Interviewer: What surface does the binder cover?

Designer: The strands of a DUF503 domain-containing protein from Acidimicrobiia, on a largely nonpolar face with an acidic tail alongside.

Interviewer: Here is the target: MYASVLIVDLRLPLTDSLKAKRAAITPVLEGARRRHKVAVSEVGRQDDRRRSELAFATVASSEHQAREVLDAVERFVWSFPELEIVSSRRGWLEEEETS

And the starting minibinder: SLDWPQLDGFFVLLEAVEDPDTKRRLAERLLPALQRFERESLPKIEDEEERERTRRSVPAQAAVRKAVLA

Co-folded model of the target and the binder:
């Protein structure tokens, strides 16, 4: 079992309210959840109308599969022209079991 | 080491997983990662207000422990 997370830090230069931000990021979160079967949430900058930090997490049977899922999610986020990706980073849960 | 946004993402994943065995295995790995964050990363946050906001998210550890015991 492999559990991995993608964090995407976004700037939304055209949004001028928290309501407008929610409208802009909802299609990203729900689209990724439906298309790629990932868990999704805003995990930071909830009170900033021009920034958002989004998390996309998956569990898969292999490292390769988990990586492919998150690669596809990142490409999906890039497909939204109104979003500026400031940075992205990934994490994984370490194995606690010994062989 | 994981930062808080990454851990938060894993908590969302844990809640979304419905298969009991997968949820338990995920929680078993997530608990020590949270404990390591609290021990090693949380004290290094220099901004007292940021550290306190992060600390208030610790109740997520109780939820992880409950999932492991279920």
């Amino acid at each position: 079992m492999y559990a991995s997370v993608l964090i995407v830090d976004l700037r939304l230069p055209l949004t001028d309210s928290l309501k407008a931000k929610r409208a802009a990021i909802t299609p990203v979160l729900e689209g990724a959840r439906r298309r790629h079967k990932v868990a999704v949430s805003e995990v930071g900058r909830q009170d900033d109308r021009r920034r958002s930090e989004l998390a996309f997490a998956t569990v898969a049977s292999s490292e390769h599969q988990a990586r492919e899922v998150l690669d596809a999610v990142e490409r999906f986020v890039w497909s939204f022209p109104e979003l500026e990706i400031v940075s992205s980073r990934r994490g994984w849960l370490e194995e606690e079991e010994t062989s | 080491s994981l930062d808080w946004p990454q851990l938060d993402g894993f908590f969302v994943l844990l809640e979304a997983v419905e298969d009991p065995d997968t949820k338990r295995r995920l929680a078993e790995r997530l608990l020590p990662a949270l404990q390591r964050f609290e021990r090693e990363s949380l004290p290094k946050i220099e901004d007292e207000e940021e550290r306190e906001r992060t600390r208030r998210s610790v109740p997520a550890q109780a939820a992880v422990r409950k999932a492991v015991l279920a």

Designer: Its first two helices cover that face. All structures and binding effects here are computed, not measured, and may be mistaken.

Interviewer: Is the binder predicted to attach better with Phe10Tyr, Leu26Met and Arg29Gln?

Designer: No, less well. Tyr10 adds hydrogen bonds to the target's backbone and Met26 packs against its Met1 and Val59, but Gln29 gives up arginine's salt bridge to target Glu95. The added contacts evidently don't guarantee a gain.

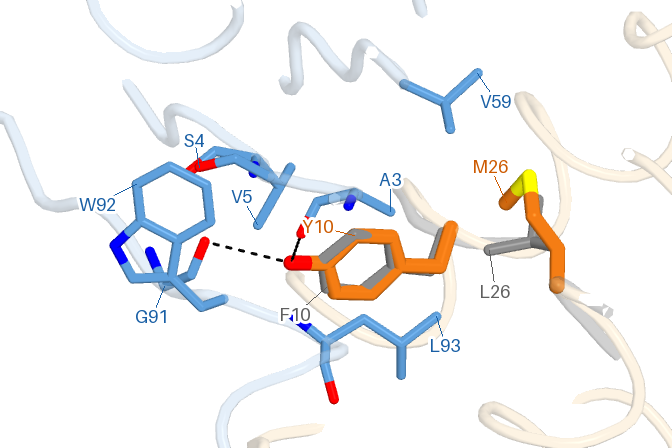
Phe10Tyr and Leu26Met near target Val5, Val59 and Leu93, with old side chains gray, new ones orange and target residues blue. These views use one predicted model apiece and draw its polar contacts as dashes; the description keeps to bonds found in a majority of the models.

Interviewer: How well should it bind after Leu2Lys, Asp8Thr and Arg29Gln?

Designer: Probably about as before. Lys2 hydrogen-bonds to the backbone of target Trp92, and Thr8 still rests on target Val43. The Glu95 bridge goes again, so it seems dispensable or compensated.

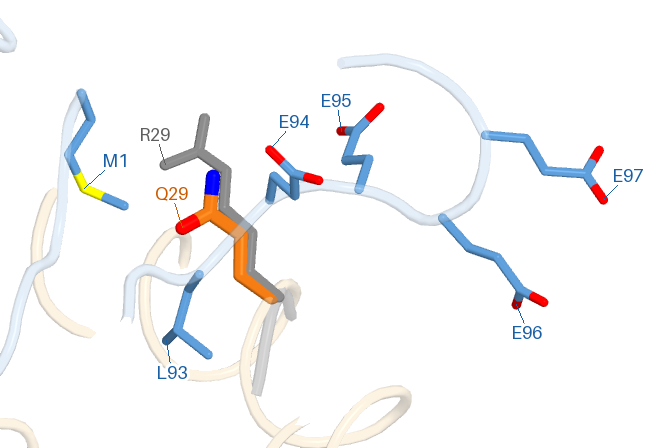
Arg29Gln beside target Met1, Leu93 and Glu95.

Interviewer: Is the Leu2Thr, Leu26Asn and Arg29Gln variant expected to be worse than the best design so far?

Designer: Yes, far worse, with no reliable placement on the target. Gln29 is tolerated in the previous round, so suspicion falls on the polar replacements for the leucines, which lie near target Gly91 and Met1.

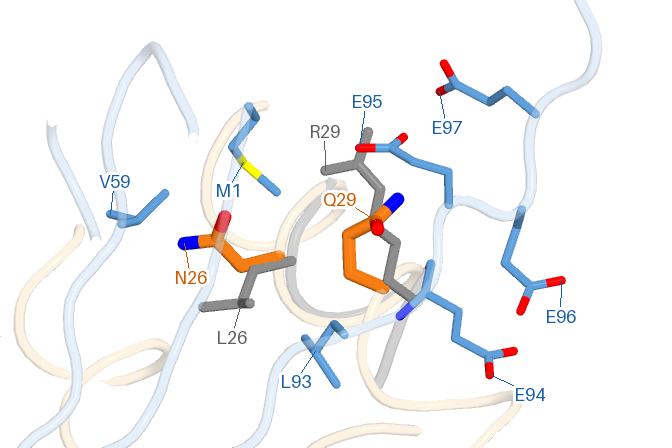
Arg29Gln and Leu26Asn, laid onto the earlier design's pose, near target Met1, Val59 and Glu95.

Interviewer: Do Leu2Ile, Gln6Asn and Leu30Phe leave predicted affinity intact?

Designer: No, it drops sharply, and the binder's position becomes uncertain. Shorter Asn6 may not reach target Val5 and Ile7 as glutamine does, and Phe30 may crowd target Leu93.

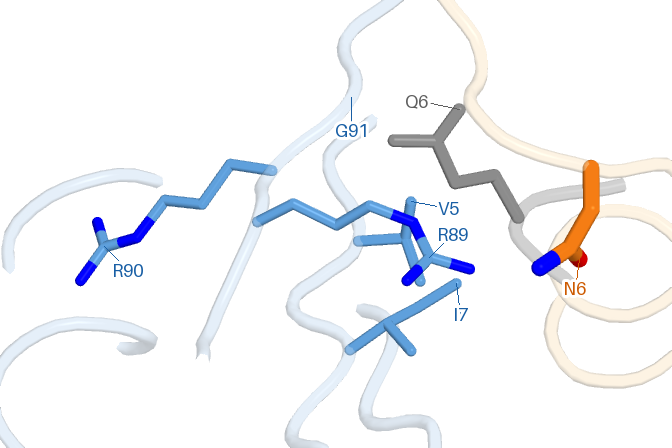
Gln6Asn near target Val5, Ile7 and Arg90.

Interviewer: Do Asp8Asn, Leu13Met and Leu26Met help or hurt?

Designer: They hurt, in the prediction. Asn8 stays on target Val43, Met26 touches target Met1, and Met13 extends leucine's contacts to target Val59. The contacts don't explain the decline.

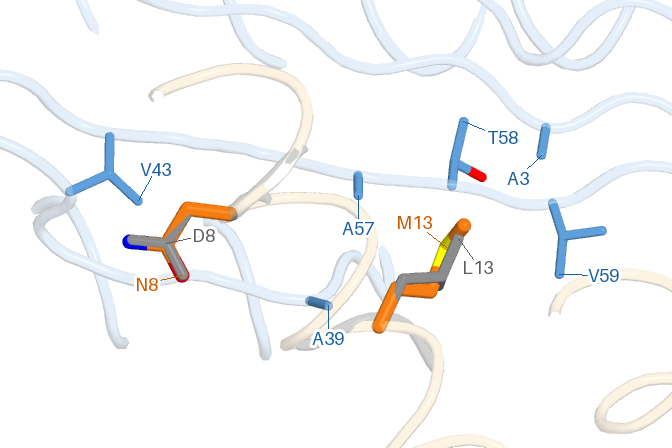
Leu13Met and Asp8Asn near target Ala39, Val43 and Val59.

Interviewer: Keep or cut Phe10Asn, Thr22Tyr and Pro32Ser?

Designer: Cut; predicted binding worsens greatly, with no convincing pose. Phe10 covers the target's Ala3, Val5 and Leu93, a greasy patch that small, polar asparagine probably suits poorly.

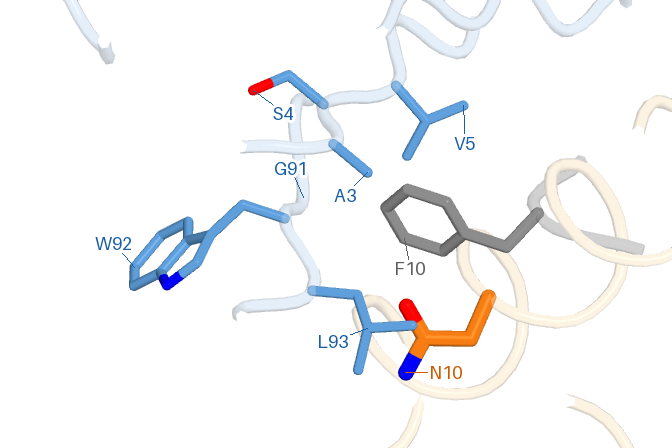
Phe10Asn near target Ala3, Val5 and Leu93.

Interviewer: Should it attach better with Gly9Pro, Leu30Ile and Arg36Met?

Designer: No, it is predicted to attach much less well. Pro9 presses on target Ala55 and Ala57, which glycine only grazes, and may distort the first helix. Ile30 nearly loses target Leu93, and binder Asp3 loses its salt bridge to target Arg89.

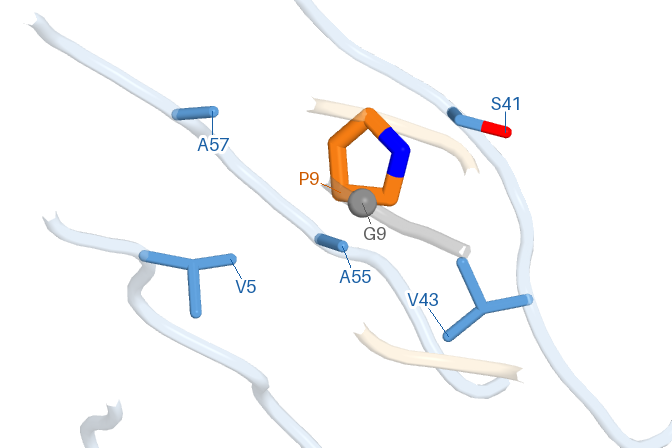
Gly9Pro near target Ser41, Ala55 and Ala57.

Interviewer: How does it bind after Gly9Pro, Phe10Thr and Arg29Lys?

Designer: Probably far less well, and no dependable pose emerges. Lysine keeps the charge, but proline and threonine both sit poorly in helices, and Thr10 offers the target less nonpolar surface.

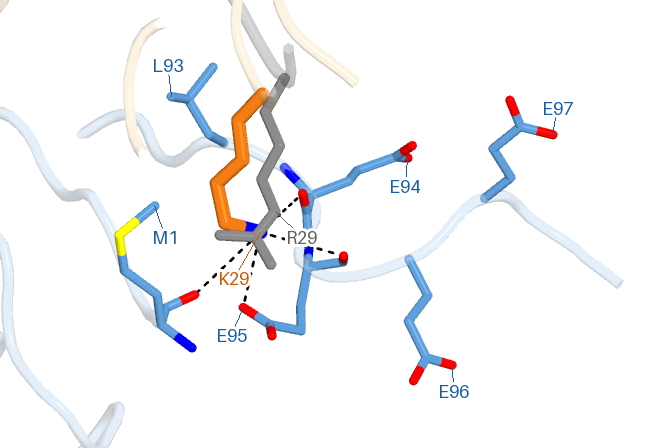
Arg29Lys beside target Met1, Leu93 and Glu95.

Interviewer: Is predicted binding worse with Phe10Leu, Val12Met and Leu30Trp?

Designer: Yes, much worse. Leu10 keeps target Val5 and Leu93 but leaves Gly91 and Trp92. Met12 reaches target Val40, and bulky Trp30 stays on Leu93. No single substitution can be blamed.

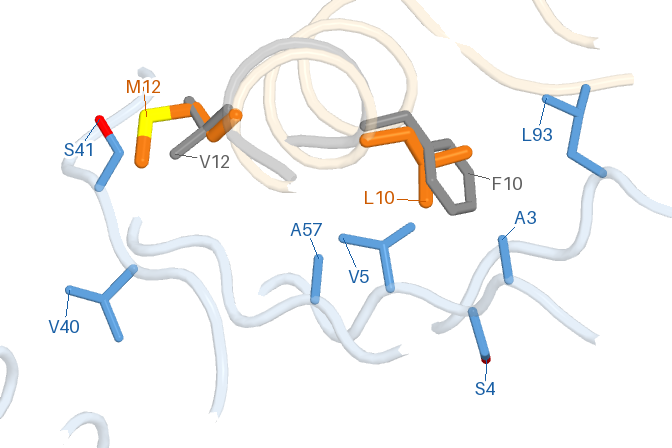
Phe10Leu and Val12Met near target Val5, Ser41 and Leu93.

Interviewer: Does affinity survive Val12Met, Leu13Phe and Arg36Tyr?

Designer: No, predicted affinity falls steeply. Phe13 reaches target Val59 while binder Thr22 loses it, and the bridge to target Glu95 breaks. Larger side chains here may push the helices out of place.

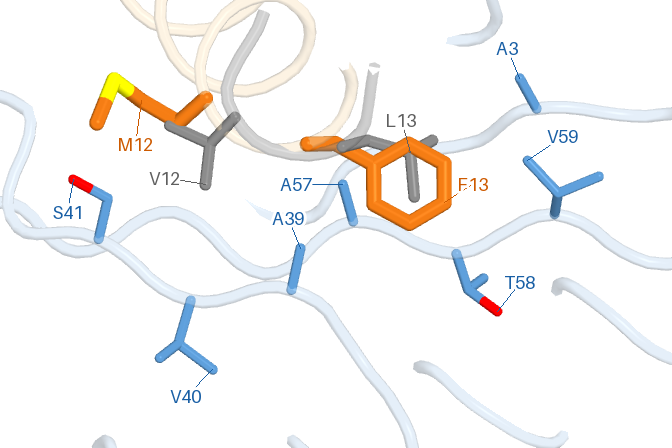
Leu13Phe and Val12Met near target Ser41, Ala57 and Val59.

Interviewer: How would you rate Asp3Glu, Gln6Met and Asp8Tyr?

Designer: Neutral, as modelled. Glu3 preserves the bridge to target Arg89, Met6 trades a backbone hydrogen bond for broader packing, and Tyr8 stays on target Val43. These positions appear adaptable.

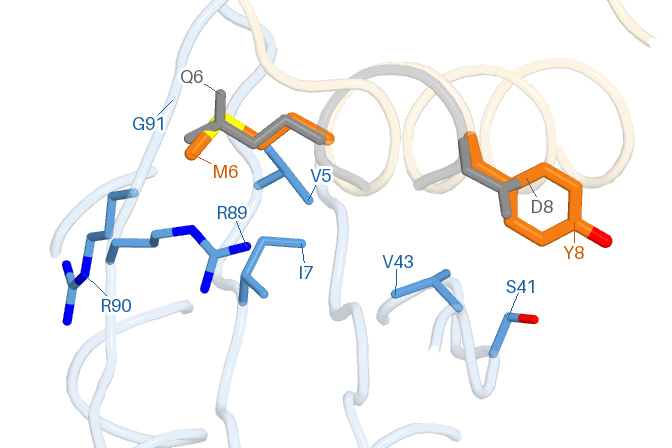
Gln6Met and Asp8Tyr near target Ile7, Val43 and Arg89.

Interviewer: What is the call on Gly9Gln, Leu13Lys and Arg25Phe?

Designer: Cut; computed binding is far weaker, with no credible pose. Lys13 would put a charge against target Ala39 and Ala57, and Gln9 needs room that glycine doesn't.

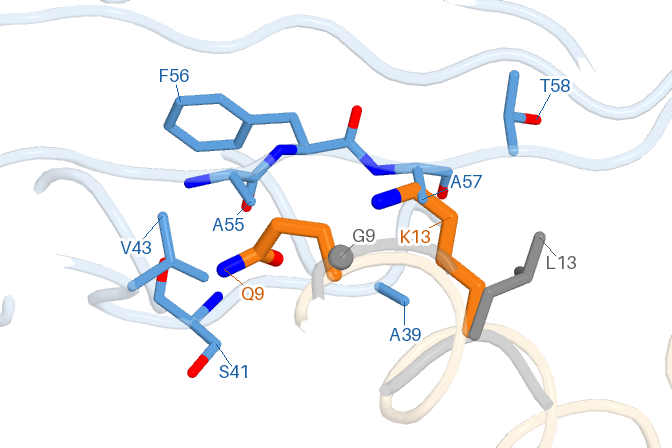
Leu13Lys and Gly9Gln, laid onto the earlier design's pose, near target Ala39, Ala55 and Ala57.

Interviewer: Is attachment expected to improve with Gln6Ser, Phe10Asn and Val17Ile?

Designer: No, it worsens greatly, and the placement is unreliable. As before, asparagine probably cannot replace phenylalanine's nonpolar cover of target Val5 and Leu93.

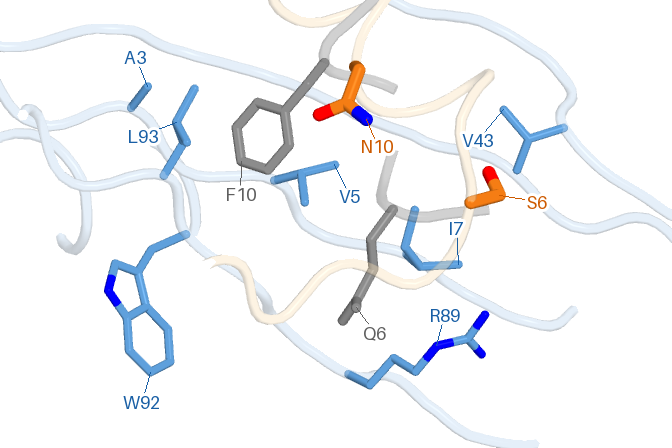
Phe10Asn and Gln6Ser near target Val5, Ile7 and Leu93.

Interviewer: How well does it bind with Pro5Asn, Thr22Trp and Leu30Val?

Designer: Probably less well. Asn5 hydrogen-bonds to target Glu53 and Trp22 spreads beyond target Val59, but Val30 only brushes target Leu93. That lost packing may outweigh the additions.

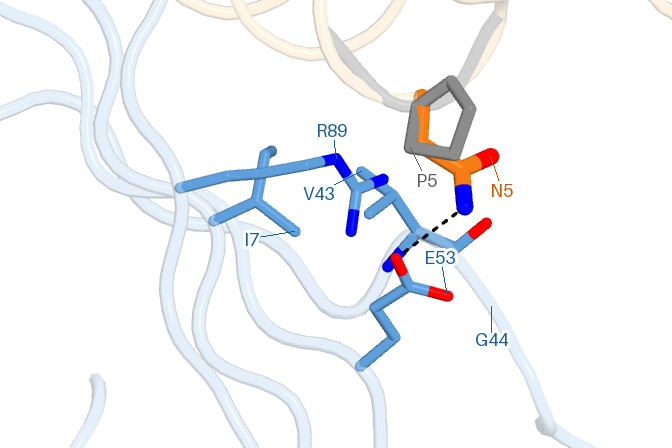
Pro5Asn near target Val43 and Glu53.

Interviewer: Is the Trp4Lys, Pro5Ala and Phe10Leu variant predicted to be worse?

Designer: No, it is better, and becomes the best design so far. Position 4 has no lasting target contact either way, and lysine presumably suits solvent. Ala5 swaps target Glu53 for Ile7, keeping Val43. Leu10 covers less but holds target Val5 and Leu93, while the Glu95 bridge disappears. Leu10 also appears in a much poorer variant, so its companions seem to matter.

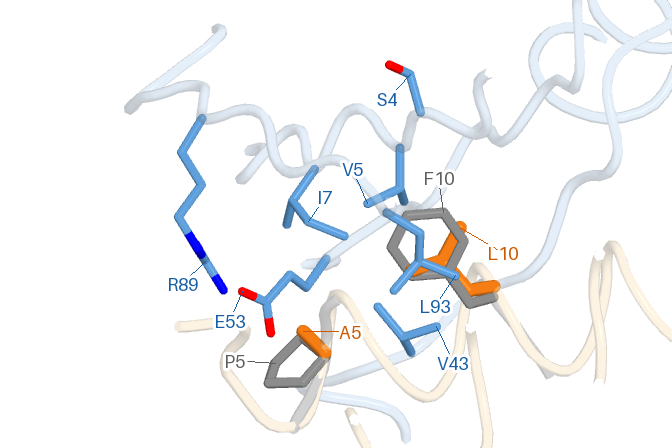
Phe10Leu and Pro5Ala near target Val5, Ile7, Val43 and Leu93.

Interviewer: On that new base, do Asp3Trp, Gly9Met and Leu26Lys preserve affinity?

Designer: No, modelled affinity plunges, and no trustworthy pose remains. Trp3 cannot form a salt bridge with target Arg89, Met9 may crowd the strands, and Lys26 brings charge near target Met1 and Leu93.

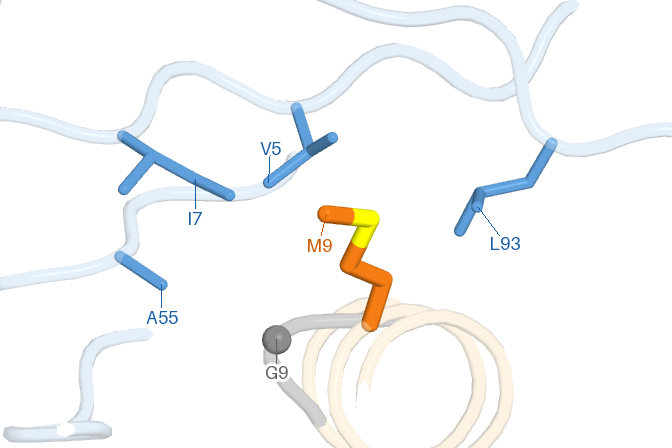
Gly9Met near target Val5, Ile7 and Ala55.

Interviewer: Are Leu13Val, Arg29Val and Ala33Ile helpful, harmful or neutral?

Designer: Very harmful, by prediction. Val13 keeps leucine's partners and Ile33 packs against target Leu93, but Val29 loses the hydrogen bond to target Met1's backbone. These beta-branched side chains may also destabilize the helices.

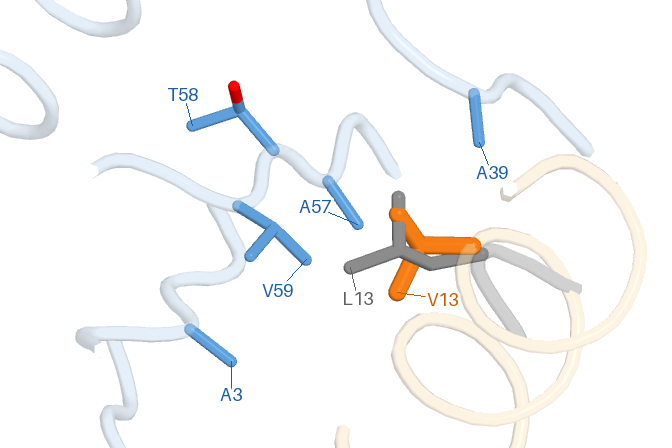
Leu13Val near target Ala39, Ala57 and Val59.

Interviewer: Keep or cut Gln6Ala, Glu48Pro and Arg65Leu?

Designer: Keep; predicted binding improves, making this the best design so far. Ala6 gives up glutamine's hydrogen bond to target Arg90's backbone and only skims Val5 and Ile7. Binder Leu10 gains target Ala3 and Leu13 gains target Val59, perhaps through closer seating. Positions 48 and 65, in the third helix, make no steady contact, so any effect is presumably indirect.

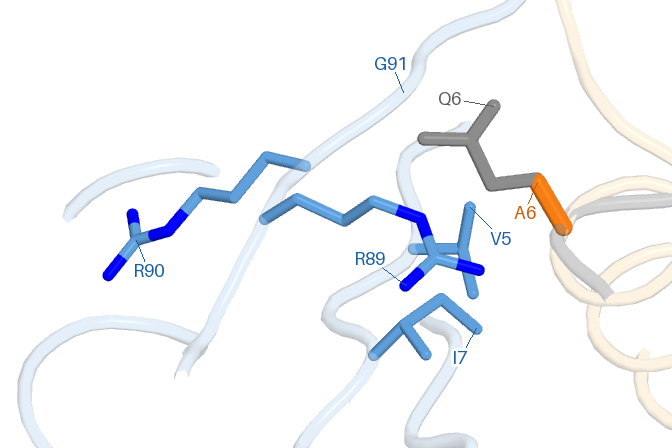
Gln6Ala near target Val5, Ile7 and Arg90.

Interviewer: From there, should Ala6Ile, Leu10Phe and Arg36Glu make it attach better?

Designer: No, it is predicted to attach about as before, so they aren't kept. Ile6 packs on target Ile7, Phe10 regains its wider footprint, and Glu36 stays clear. Losses elsewhere, including binder Leu13's contact with target Val59, may offset the gains.

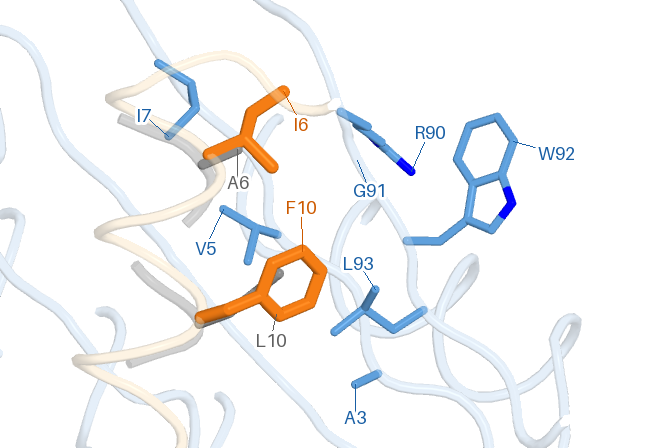
Leu10Phe and Ala6Ile near target Val5, Ile7 and Leu93.

Interviewer: Which design comes out best?

Designer: The one carrying Trp4Lys, Pro5Ala, Gln6Ala, Phe10Leu, Glu48Pro and Arg65Leu. It is predicted to bind far better than the start, with a confidently modelled interface: SLDKAALDGLFVLLEAVEDPDTKRRLAERLLPALQRFERESLPKIEDPEERERTRRSVPAQAAVLKAVLA

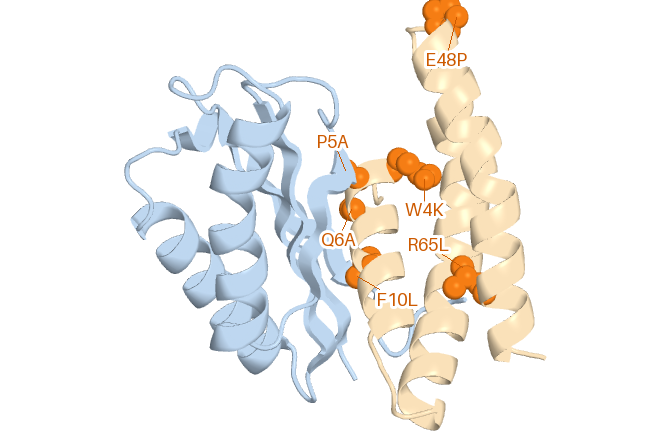
The final complex, with the target pale blue, the binder pale orange and side chains that differ from the start as orange spheres.

Interviewer: What does this target want from a binder?

Designer: The predictions favor compact nonpolar packing, though substitutions come in groups, so each preference is an inference. On the first helix, they favor leucine or phenylalanine at 10 over target Ala3, Val5 and Leu93, leucine at 13 over target Ala39, Ala57 and Val59, and glycine at 9. Alanine suits 5 and 6, while 8 tolerates variety. On the second helix, they favor leucines at 26 and 30, against target Met1 and Leu93.

At the edges, an acidic residue at 3 pairs with target Arg89, and binder Arg29 hydrogen-bonds to the backbone of the target's tail without needing a salt bridge. The predictions argue against proline or bulk at 9, polar side chains at 10, 13 or 26, and enlarging residues merely to add contacts.